Interviewer: The target is a GIY-YIG domain-containing protein from Archaea.
Target sequence: MKGVYILILKLDNNAGIKIGKLGNLNFKNGYYAYIGSALGTGGFKRVTRHFNVASGKNRTRKWHIDYLLPHSSVVCAVLLPTGEALECAVARTLAKFADRVPGFGCTDCSCPTHLLYSE
Starting binder: MKKYPILVMDSDGIINIIDAETLEELKKELKEFLKKQGEKFEKFLKALMDKIAELAVDAAVQYVPKILEKLKN

Co-folded model of the target and the binder:
Amino acid sequence: MKGVYILILKLDNNAGIKIGKLGNLNFKNGYYAYIGSALGTGGFKRVTRHFNVASGKNRTRKWHIDYLLPHSSVVCAVLLPTGEALECAVARTLAKFADRVPGFGCTDCSCPTHLLYSE
Amino acid sequence: MKKYPILVMDSDGIINIIDAETLEELKKELKEFLKKQGEKFEKFLKALMDKIAELAVDAAVQYVPKILEKLKN
């Protein structure tokens, strides 16, 4: 099953975290929404992978989100089944309500960010 | 199945189906789901859930029946 997802995270404490090649970023406590795509072969199993990274069951650090997840609690993930690449459209729509974490998750797209924050 | 189903993976990694007959009912049910997970209902989270409900209505209704069929098998 494939589509777009919105991963909702909570940070209980402020944290300074090195996010791969993006560098050291300061994260305030609060809620974060990460918008991602699960259009590959494994579909929404990618979301399960995020839970495993957050819990420590998976120690791989491939994507920007992999560096943030161990510092967070995963609240839930909303799964939007679709064959369409709607990730950036969803992110742009949700950015109207939240602060953008610039460049987060934006390696291969024109999207301004995939990670949103609010107090 | 009601008109507007949403899939939500909870904090234990279990997929839940939240559905409703109207968009406003869907917004209410999604917020109640988060409340049951122990989350306080802050301004950002409320606004996020409302928009998610709207996006889910636009994007995904046709896939939920297929997902339910696969889960039964």
Every structure and binding outcome discussed here is a computer prediction, not a measurement.

Interviewer: Each variant is compared with the best design so far, the reference. The first carries two changes in the binder: valine 8 to serine and tyrosine 63 to leucine. What do the old residues do?

Designer: Val8, on the first strand, rests against the target's Cys76. Tyr63, on the long second helix, sits against the target's Thr82. The predicted effect of the pair is strongly negative, and the reference stays. The model gives no trustworthy placement for this variant, so there are no new contacts to read. One likely factor is that serine is smaller and more polar than valine, a poorer match for a nonpolar neighbor. The two changes can't be separated.

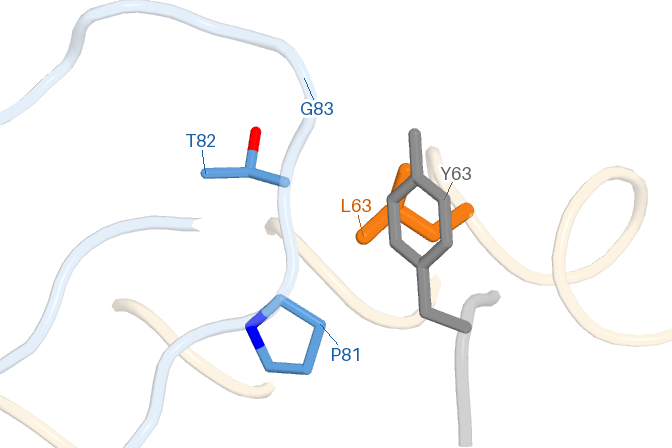
Close-up of tyrosine 63 to leucine, with the old side chain in gray, the new one in orange and the target's Pro81, Thr82 and Gly83 in blue, the variant laid onto the earlier design's pose. In every panel, a dashed line is a polar contact in that particular model; a bond that most other predictions lack is treated as absent in the text.

Interviewer: Next, isoleucine 6 to tryptophan together with lysine 40 to arginine.

Designer: Ile6 is on the first strand and has no lasting contact with the target. Lys40, in the loop before the second helix, only grazes the target's Tyr31. This variant falls far behind in the prediction, so the reference is unchanged. Again the binder isn't placed reliably. The old contacts were too slight to explain so large a drop, and the blame can't be divided between the two changes.

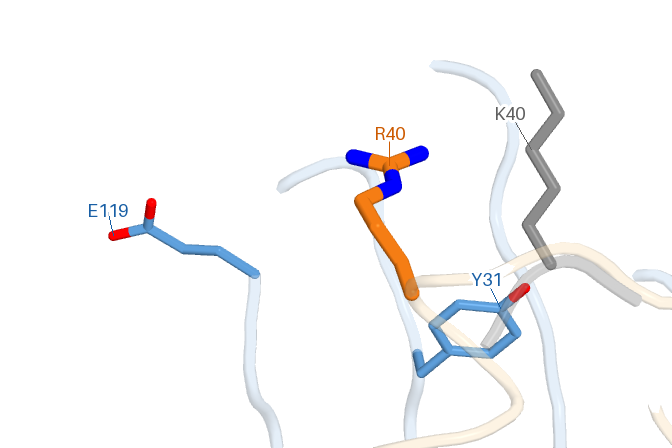
Close-up of lysine 40 to arginine, with the target's Tyr31 and Glu119, the variant laid onto the earlier design's pose.

Interviewer: Then glutamate 39 to leucine, with alanine 56 to tryptophan.

Designer: Glu39, in the same loop as Lys40, hydrogen-bonds to the target's Tyr31 and lies against its Val75. Ala56, on the second helix, makes slight contact with the target's Leu80. The pair is predicted to leave binding about where it was, and the reference is kept. Leu39 now sits against the target's Ile8 and Tyr31, while Trp56 finds no lasting partner. The binder's Val8 loses Cys76, but its Phe33 picks that residue up. Perhaps new nonpolar contacts make up for the lost hydrogen bond.

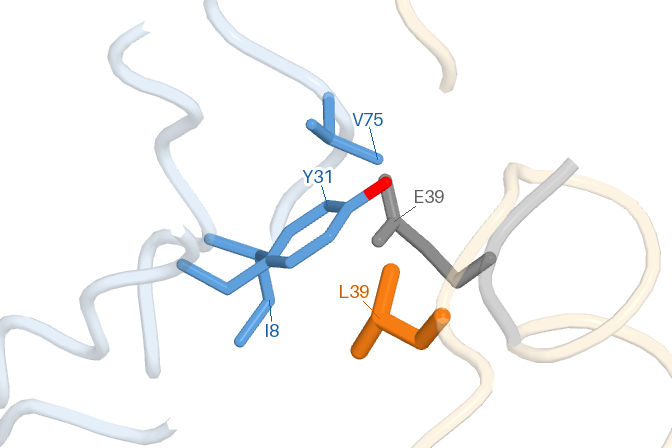
Close-up of glutamate 39 to leucine, with the target's Ile8, Tyr31 and Val75, the old binder laid onto the new pose.

Interviewer: What about isoleucine 52 to lysine plus tyrosine 63 to histidine?

Designer: Ile52 faces the target's Ile6 and Val78 from the middle of the second helix. Tyr63, further along, is the residue beside Thr82. Together the changes are expected to hurt binding badly, and the reference stands. No dependable pose comes out. A likely contributor is lysine's positive charge, which suits a nonpolar pocket of isoleucine and valine poorly. What histidine does on its own remains unknown.

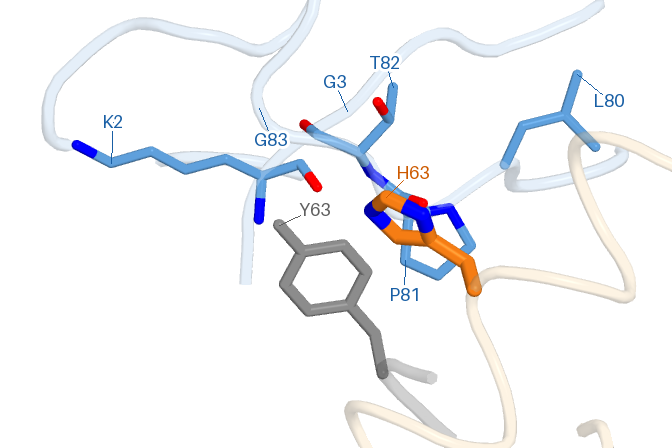
Close-up of tyrosine 63 to histidine, with the target's Lys2, Gly3, Leu80, Pro81, Thr82 and Gly83, the variant laid onto the earlier design's pose.

Interviewer: Now a single change at that position: tyrosine 63 to phenylalanine.

Designer: The old side chain's partner is still the target's Thr82. This time the modelled interface neither improves nor deteriorates to speak of, so the reference remains. Phe63 keeps Thr82 and adds the target's Pro81, and the binder's Glu42 settles against Tyr31. The ring is retained and only the hydroxyl goes, which suggests that the hydroxyl matters little here.

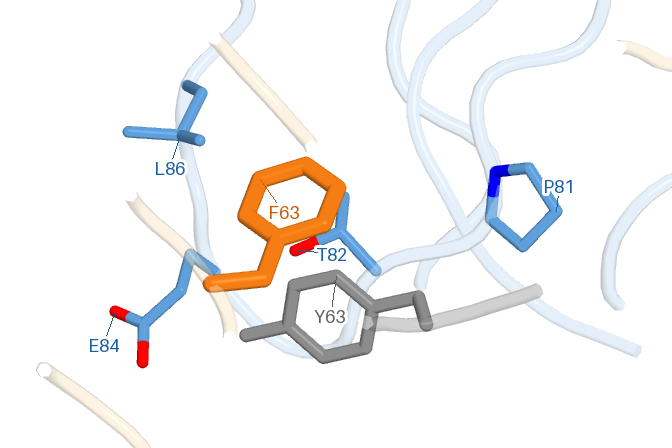
Close-up of tyrosine 63 to phenylalanine, with the target's Pro81, Thr82, Glu84 and Leu86, the old binder laid onto the new pose.

Interviewer: And leucine 45 to alanine?

Designer: Leu45 is near the start of the second helix, against the target's Tyr31. Trimming it has no clear predicted effect, and the reference is not replaced. Ala45 is too short to hold a lasting contact, but the binder's Phe41 now reaches the target's Ile8. That may offset the loss.

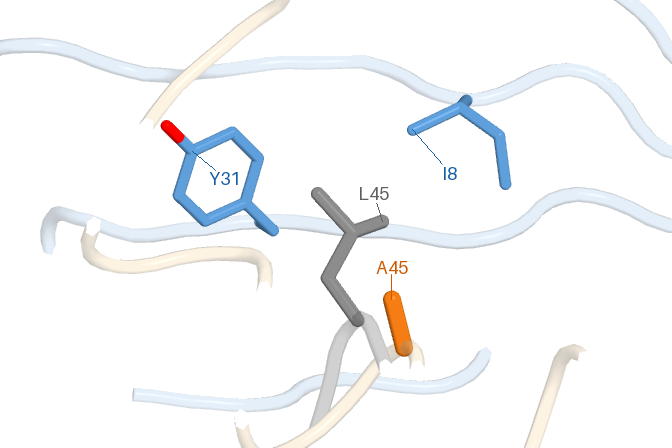
Close-up of leucine 45 to alanine, with the target's Ile8 and Tyr31.

Interviewer: Glycine 13 to serine looks small.

Designer: Gly13 starts the second strand and makes only slight contact with the target's Phe51. Even so, the change is predicted to weaken binding severely, and the reference holds. The model can't settle on a pose. Glycine has no side chain, so even serine's small one may be more than this spot accommodates.

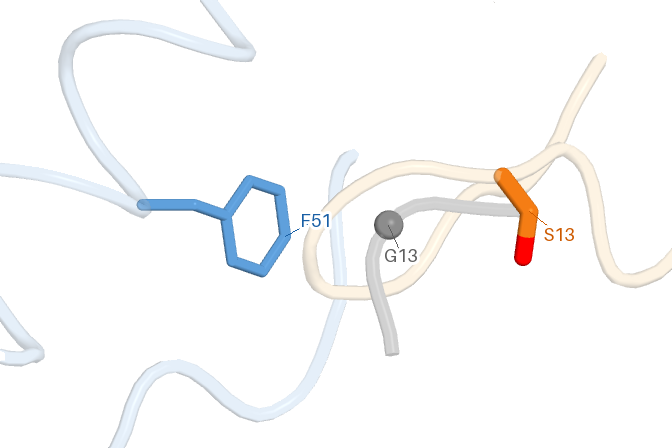
Close-up of glycine 13 to serine, with the target's Phe51.

Interviewer: Isoleucine 6 to asparagine, combined with methionine 49 to isoleucine?

Designer: Ile6 still has no lasting target contact, and Met49, on the second helix, lightly meets the target's Ile8. The variant comes out far behind in the prediction, leaving the reference in place. Its pose is unreliable too. The earlier contacts don't account for the size of the loss, and neither change is isolated.

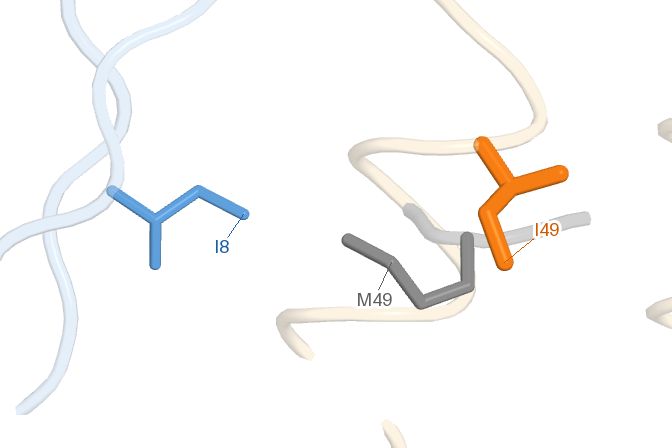
Close-up of methionine 49 to isoleucine, with the target's Ile8, the variant laid onto the earlier design's pose.

Interviewer: Leucine 7 to methionine and aspartate 10 to glutamate come next.

Designer: Both are on the first strand. Leu7 lies against the target's Met1, Leu79 and Pro81, and pairs with Leu79 backbone to backbone. Asp10 lightly touches the target's Phe51, Val75 and Cys76. The modelled interface deteriorates, though less drastically than in some variants, and the reference is retained. Met7 keeps all its partners and adds the target's Phe44, while Glu10 keeps only a light touch on Phe51. The contacts don't clearly explain the decline.

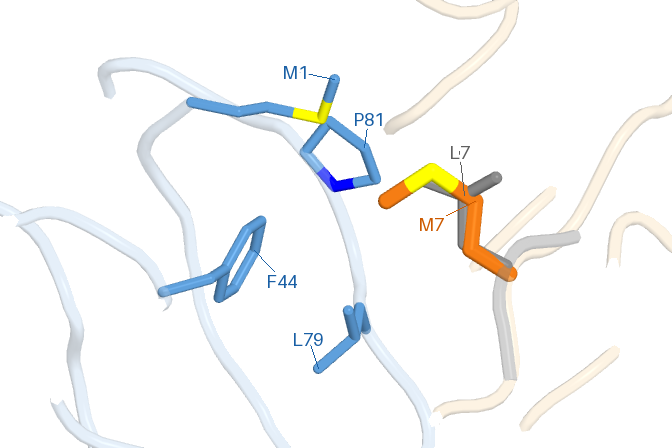
Close-up of leucine 7 to methionine, with the target's Met1, Phe44, Leu79 and Pro81.

Interviewer: Then leucine 34 to glutamine with tyrosine 63 to lysine.

Designer: Leu34, on the first helix, sits against the target's Cys76, and Tyr63 against Thr82. The predicted effect is negative by a wide margin, so the reference carries on. No credible placement emerges. Both changes swap largely nonpolar side chains for more polar ones, which may be part of the trouble, but their shares are unknown.

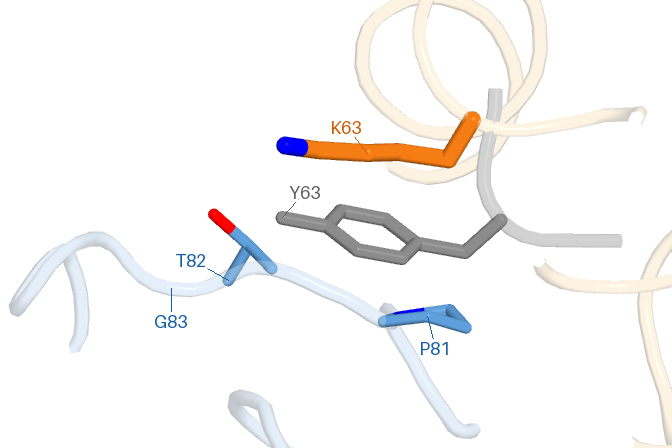
Close-up of tyrosine 63 to lysine, with the target's Pro81, Thr82 and Gly83.

Interviewer: Phenylalanine 44 to tyrosine, on its own?

Designer: Phe44 is at the start of the second helix, against the target's Tyr31 and Ser118. This change is predicted to strengthen binding, and the variant becomes the new reference. Tyr44 itself makes only light contact, with the target's Phe97 and Ser118. Nearby, the binder's Glu39 gains a salt bridge to Lys10 and packing against Tyr31, and Leu48 gains Phe97. The benefit may therefore come through these neighbors more than through the new hydroxyl.

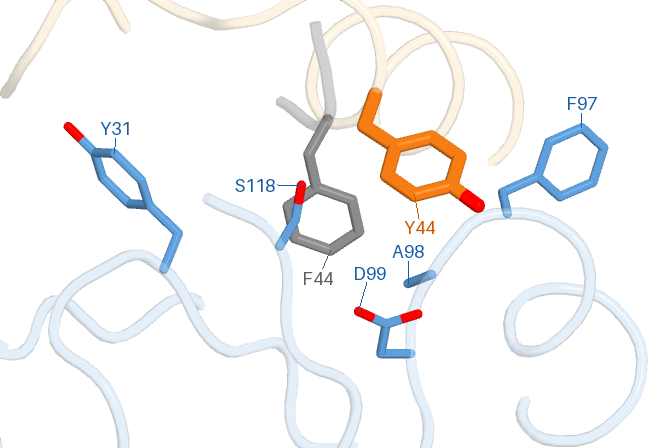
Close-up of phenylalanine 44 to tyrosine, with the target's Tyr31, Phe97, Ala98, Asp99 and Ser118.

Interviewer: With Tyr44 in the reference, methionine 9 to leucine and lysine 40 to methionine.

Designer: Met9, on the first strand, nestles against the target's Val47 and Phe51 and pairs with Ala77 through the backbone. Lys40 only brushes Tyr31. The pair is expected to hurt substantially, and the Tyr44 reference stays. Leu9 keeps its old partners and adds Leu79, whereas Met40 has no lasting contact. Elsewhere, the binder's Ile15 lets go of Leu79 and its Ala56 of Leu80. Those losses look modest beside the predicted drop, so the cause is unclear.

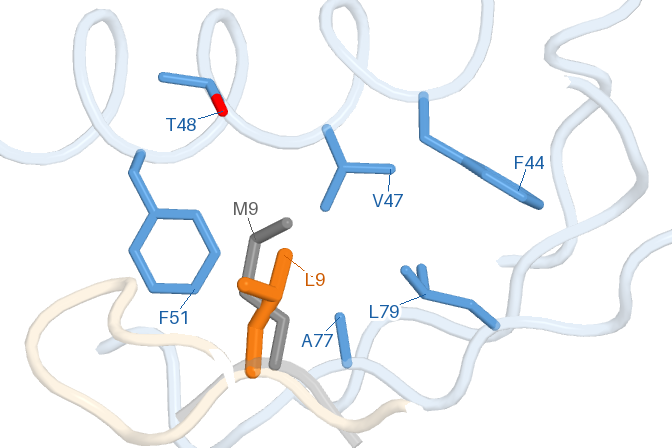
Close-up of methionine 9 to leucine, with the target's Phe44, Val47, Thr48, Phe51, Ala77 and Leu79.

Interviewer: Lysine 46 to asparagine?

Designer: Lys46, on the second helix, has no lasting target contact. The prediction is essentially level, and the reference is unchanged. Asn46 just reaches the target's Ser118. The binder's Tyr44 gains packing on Tyr31 while Glu39 loses it, an exchange that fits a neutral result.

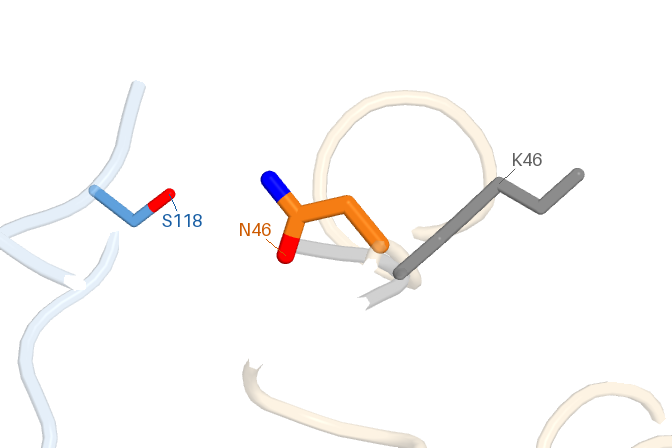
Close-up of lysine 46 to asparagine, with the target's Ser118.

Interviewer: Leucine 7 to glutamine, alongside glutamine 37 to leucine.

Designer: Leu7 has the same partners as before: Met1, Leu79 and Pro81. Gln37, at the end of the first helix, has none that last. The variant comes out behind in the prediction, and the reference remains. Gln7 keeps Met1 and the backbone pairing with Leu79 but drops Pro81, and Leu37 lightly touches Val75 and Cys76. The binder's Leu34 and Leu48 also lose contacts. A polar side chain probably suits the nonpolar patch around position 7 less well, though the second change clouds the reading.

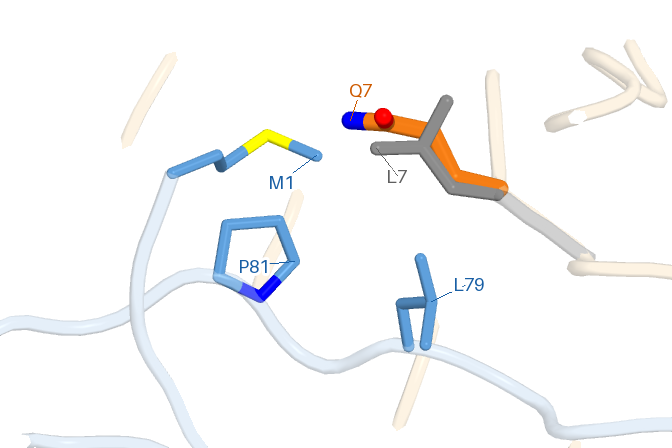
Close-up of leucine 7 to glutamine, with the target's Met1, Leu79 and Pro81.

Interviewer: Phenylalanine 41 to leucine, with leucine 45 to phenylalanine?

Designer: Phe41, in the loop before the second helix, has no lasting target contact in the reference. Leu45 sits against Tyr31, and its backbone hydrogen-bonds to Ser118. Together these changes are predicted to improve binding, and the variant becomes the reference. Phe45 keeps both interactions and adds packing on the target's Ile8 and Ser118, while Leu41 stays without a lasting contact. Some contacts made by Leu34, Leu48 and Lys51 disappear. The larger aromatic side chain at 45 plausibly helps, but the pair was never split.

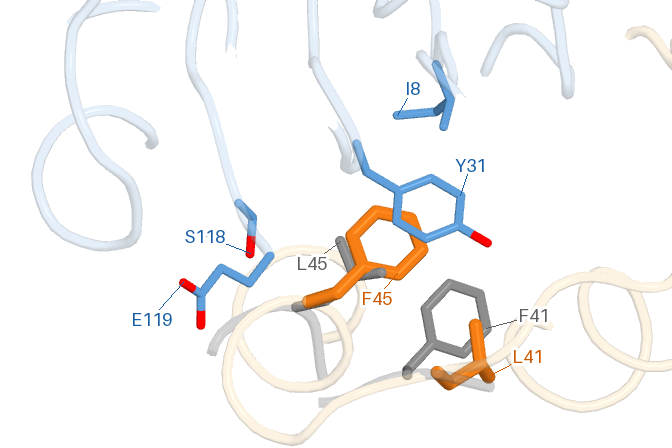
Close-up of leucine 45 to phenylalanine and phenylalanine 41 to leucine, with the target's Ile8, Tyr31, Ser118 and Glu119.

Interviewer: And glutamine 37 to glutamate, on that reference?

Designer: Gln37 still has no lasting contact. The change is predicted to weaken binding greatly, so the reference stays. Glu37 lightly touches the target's Val75. The binder's Glu39 loses its salt bridge to Lys10, Leu7 loses Pro81 and Met9 loses Leu79, although Leu41 gains Ile8 and Tyr31. A negative charge beside a nonpolar valine is a poor match, which may contribute.

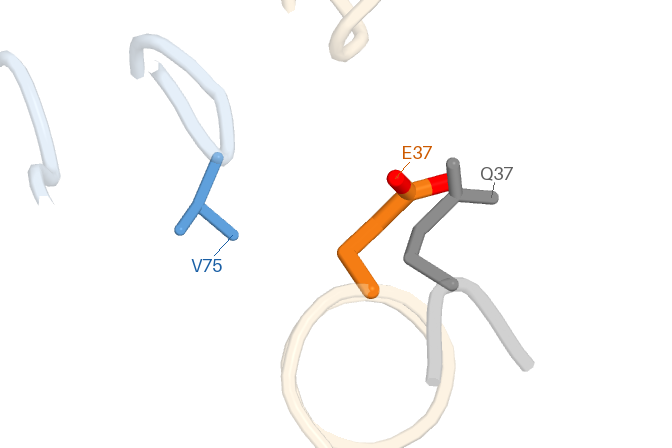
Close-up of glutamine 37 to glutamate, with the target's Val75.

Interviewer: Which design is the overall best?

Designer: The one with three changes from the start: phenylalanine 41 to leucine, phenylalanine 44 to tyrosine and leucine 45 to phenylalanine. It is predicted to bind far better than the starting design.
Final binder: MKKYPILVMDSDGIINIIDAETLEELKKELKEFLKKQGEKLEKYFKALMDKIAELAVDAAVQYVPKILEKLKN

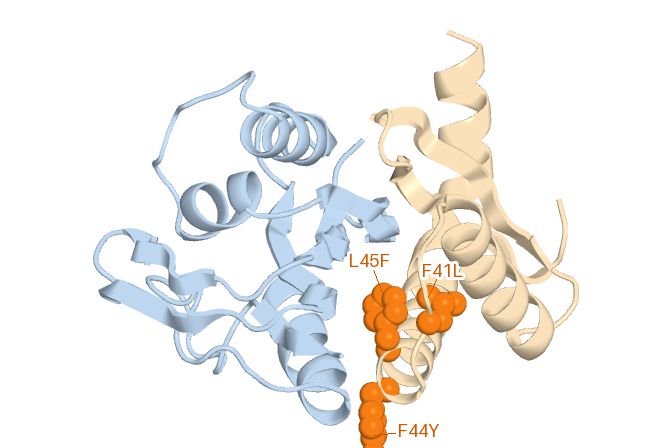
The whole final complex, with the target in pale blue, the binder in pale orange and the side chains that differ from the start as orange spheres.

Interviewer: So what does this target want from a binder?

Designer: The predictions favor a nonpolar first strand. Leu7 meets Met1 and Pro81, Val8 meets Cys76, and Met9 meets Val47, Phe51 and Leu79, while the backbones of 7 and 9 pair with the target's strand. Both replacements tried at 7, methionine and glutamine, came out behind, each with a partner change.

On the second helix, Phe45, Leu48, Ile52 and Leu55 supply nonpolar bulk. Phenylalanine at 45 arrived in a favorable pair, while alanine there was neutral, so its size looks useful rather than essential. Tyrosine at 44 has the clearest support, having been changed alone. At 63, tyrosine and phenylalanine are predicted to be equivalent. Leucine, histidine and lysine appeared only in poor pairs, so an aromatic ring is the safer choice there, not a proven need.

In the loop, Glu39 can bridge to Lys10 and hydrogen-bond to Tyr31. Leucine there was neutral alongside another change, so the charge seems helpful but replaceable.

As for what to avoid, the firmest warnings come from single changes: serine at 13 and glutamate at 37. Lysine at 52 and serine at 8 are also doubtful, since they put polar groups against nonpolar surface, but both were tested only in pairs. Positions 6 and 40 deserve caution too. Every variant that altered them did badly, always with a second change, and their few contacts don't say why.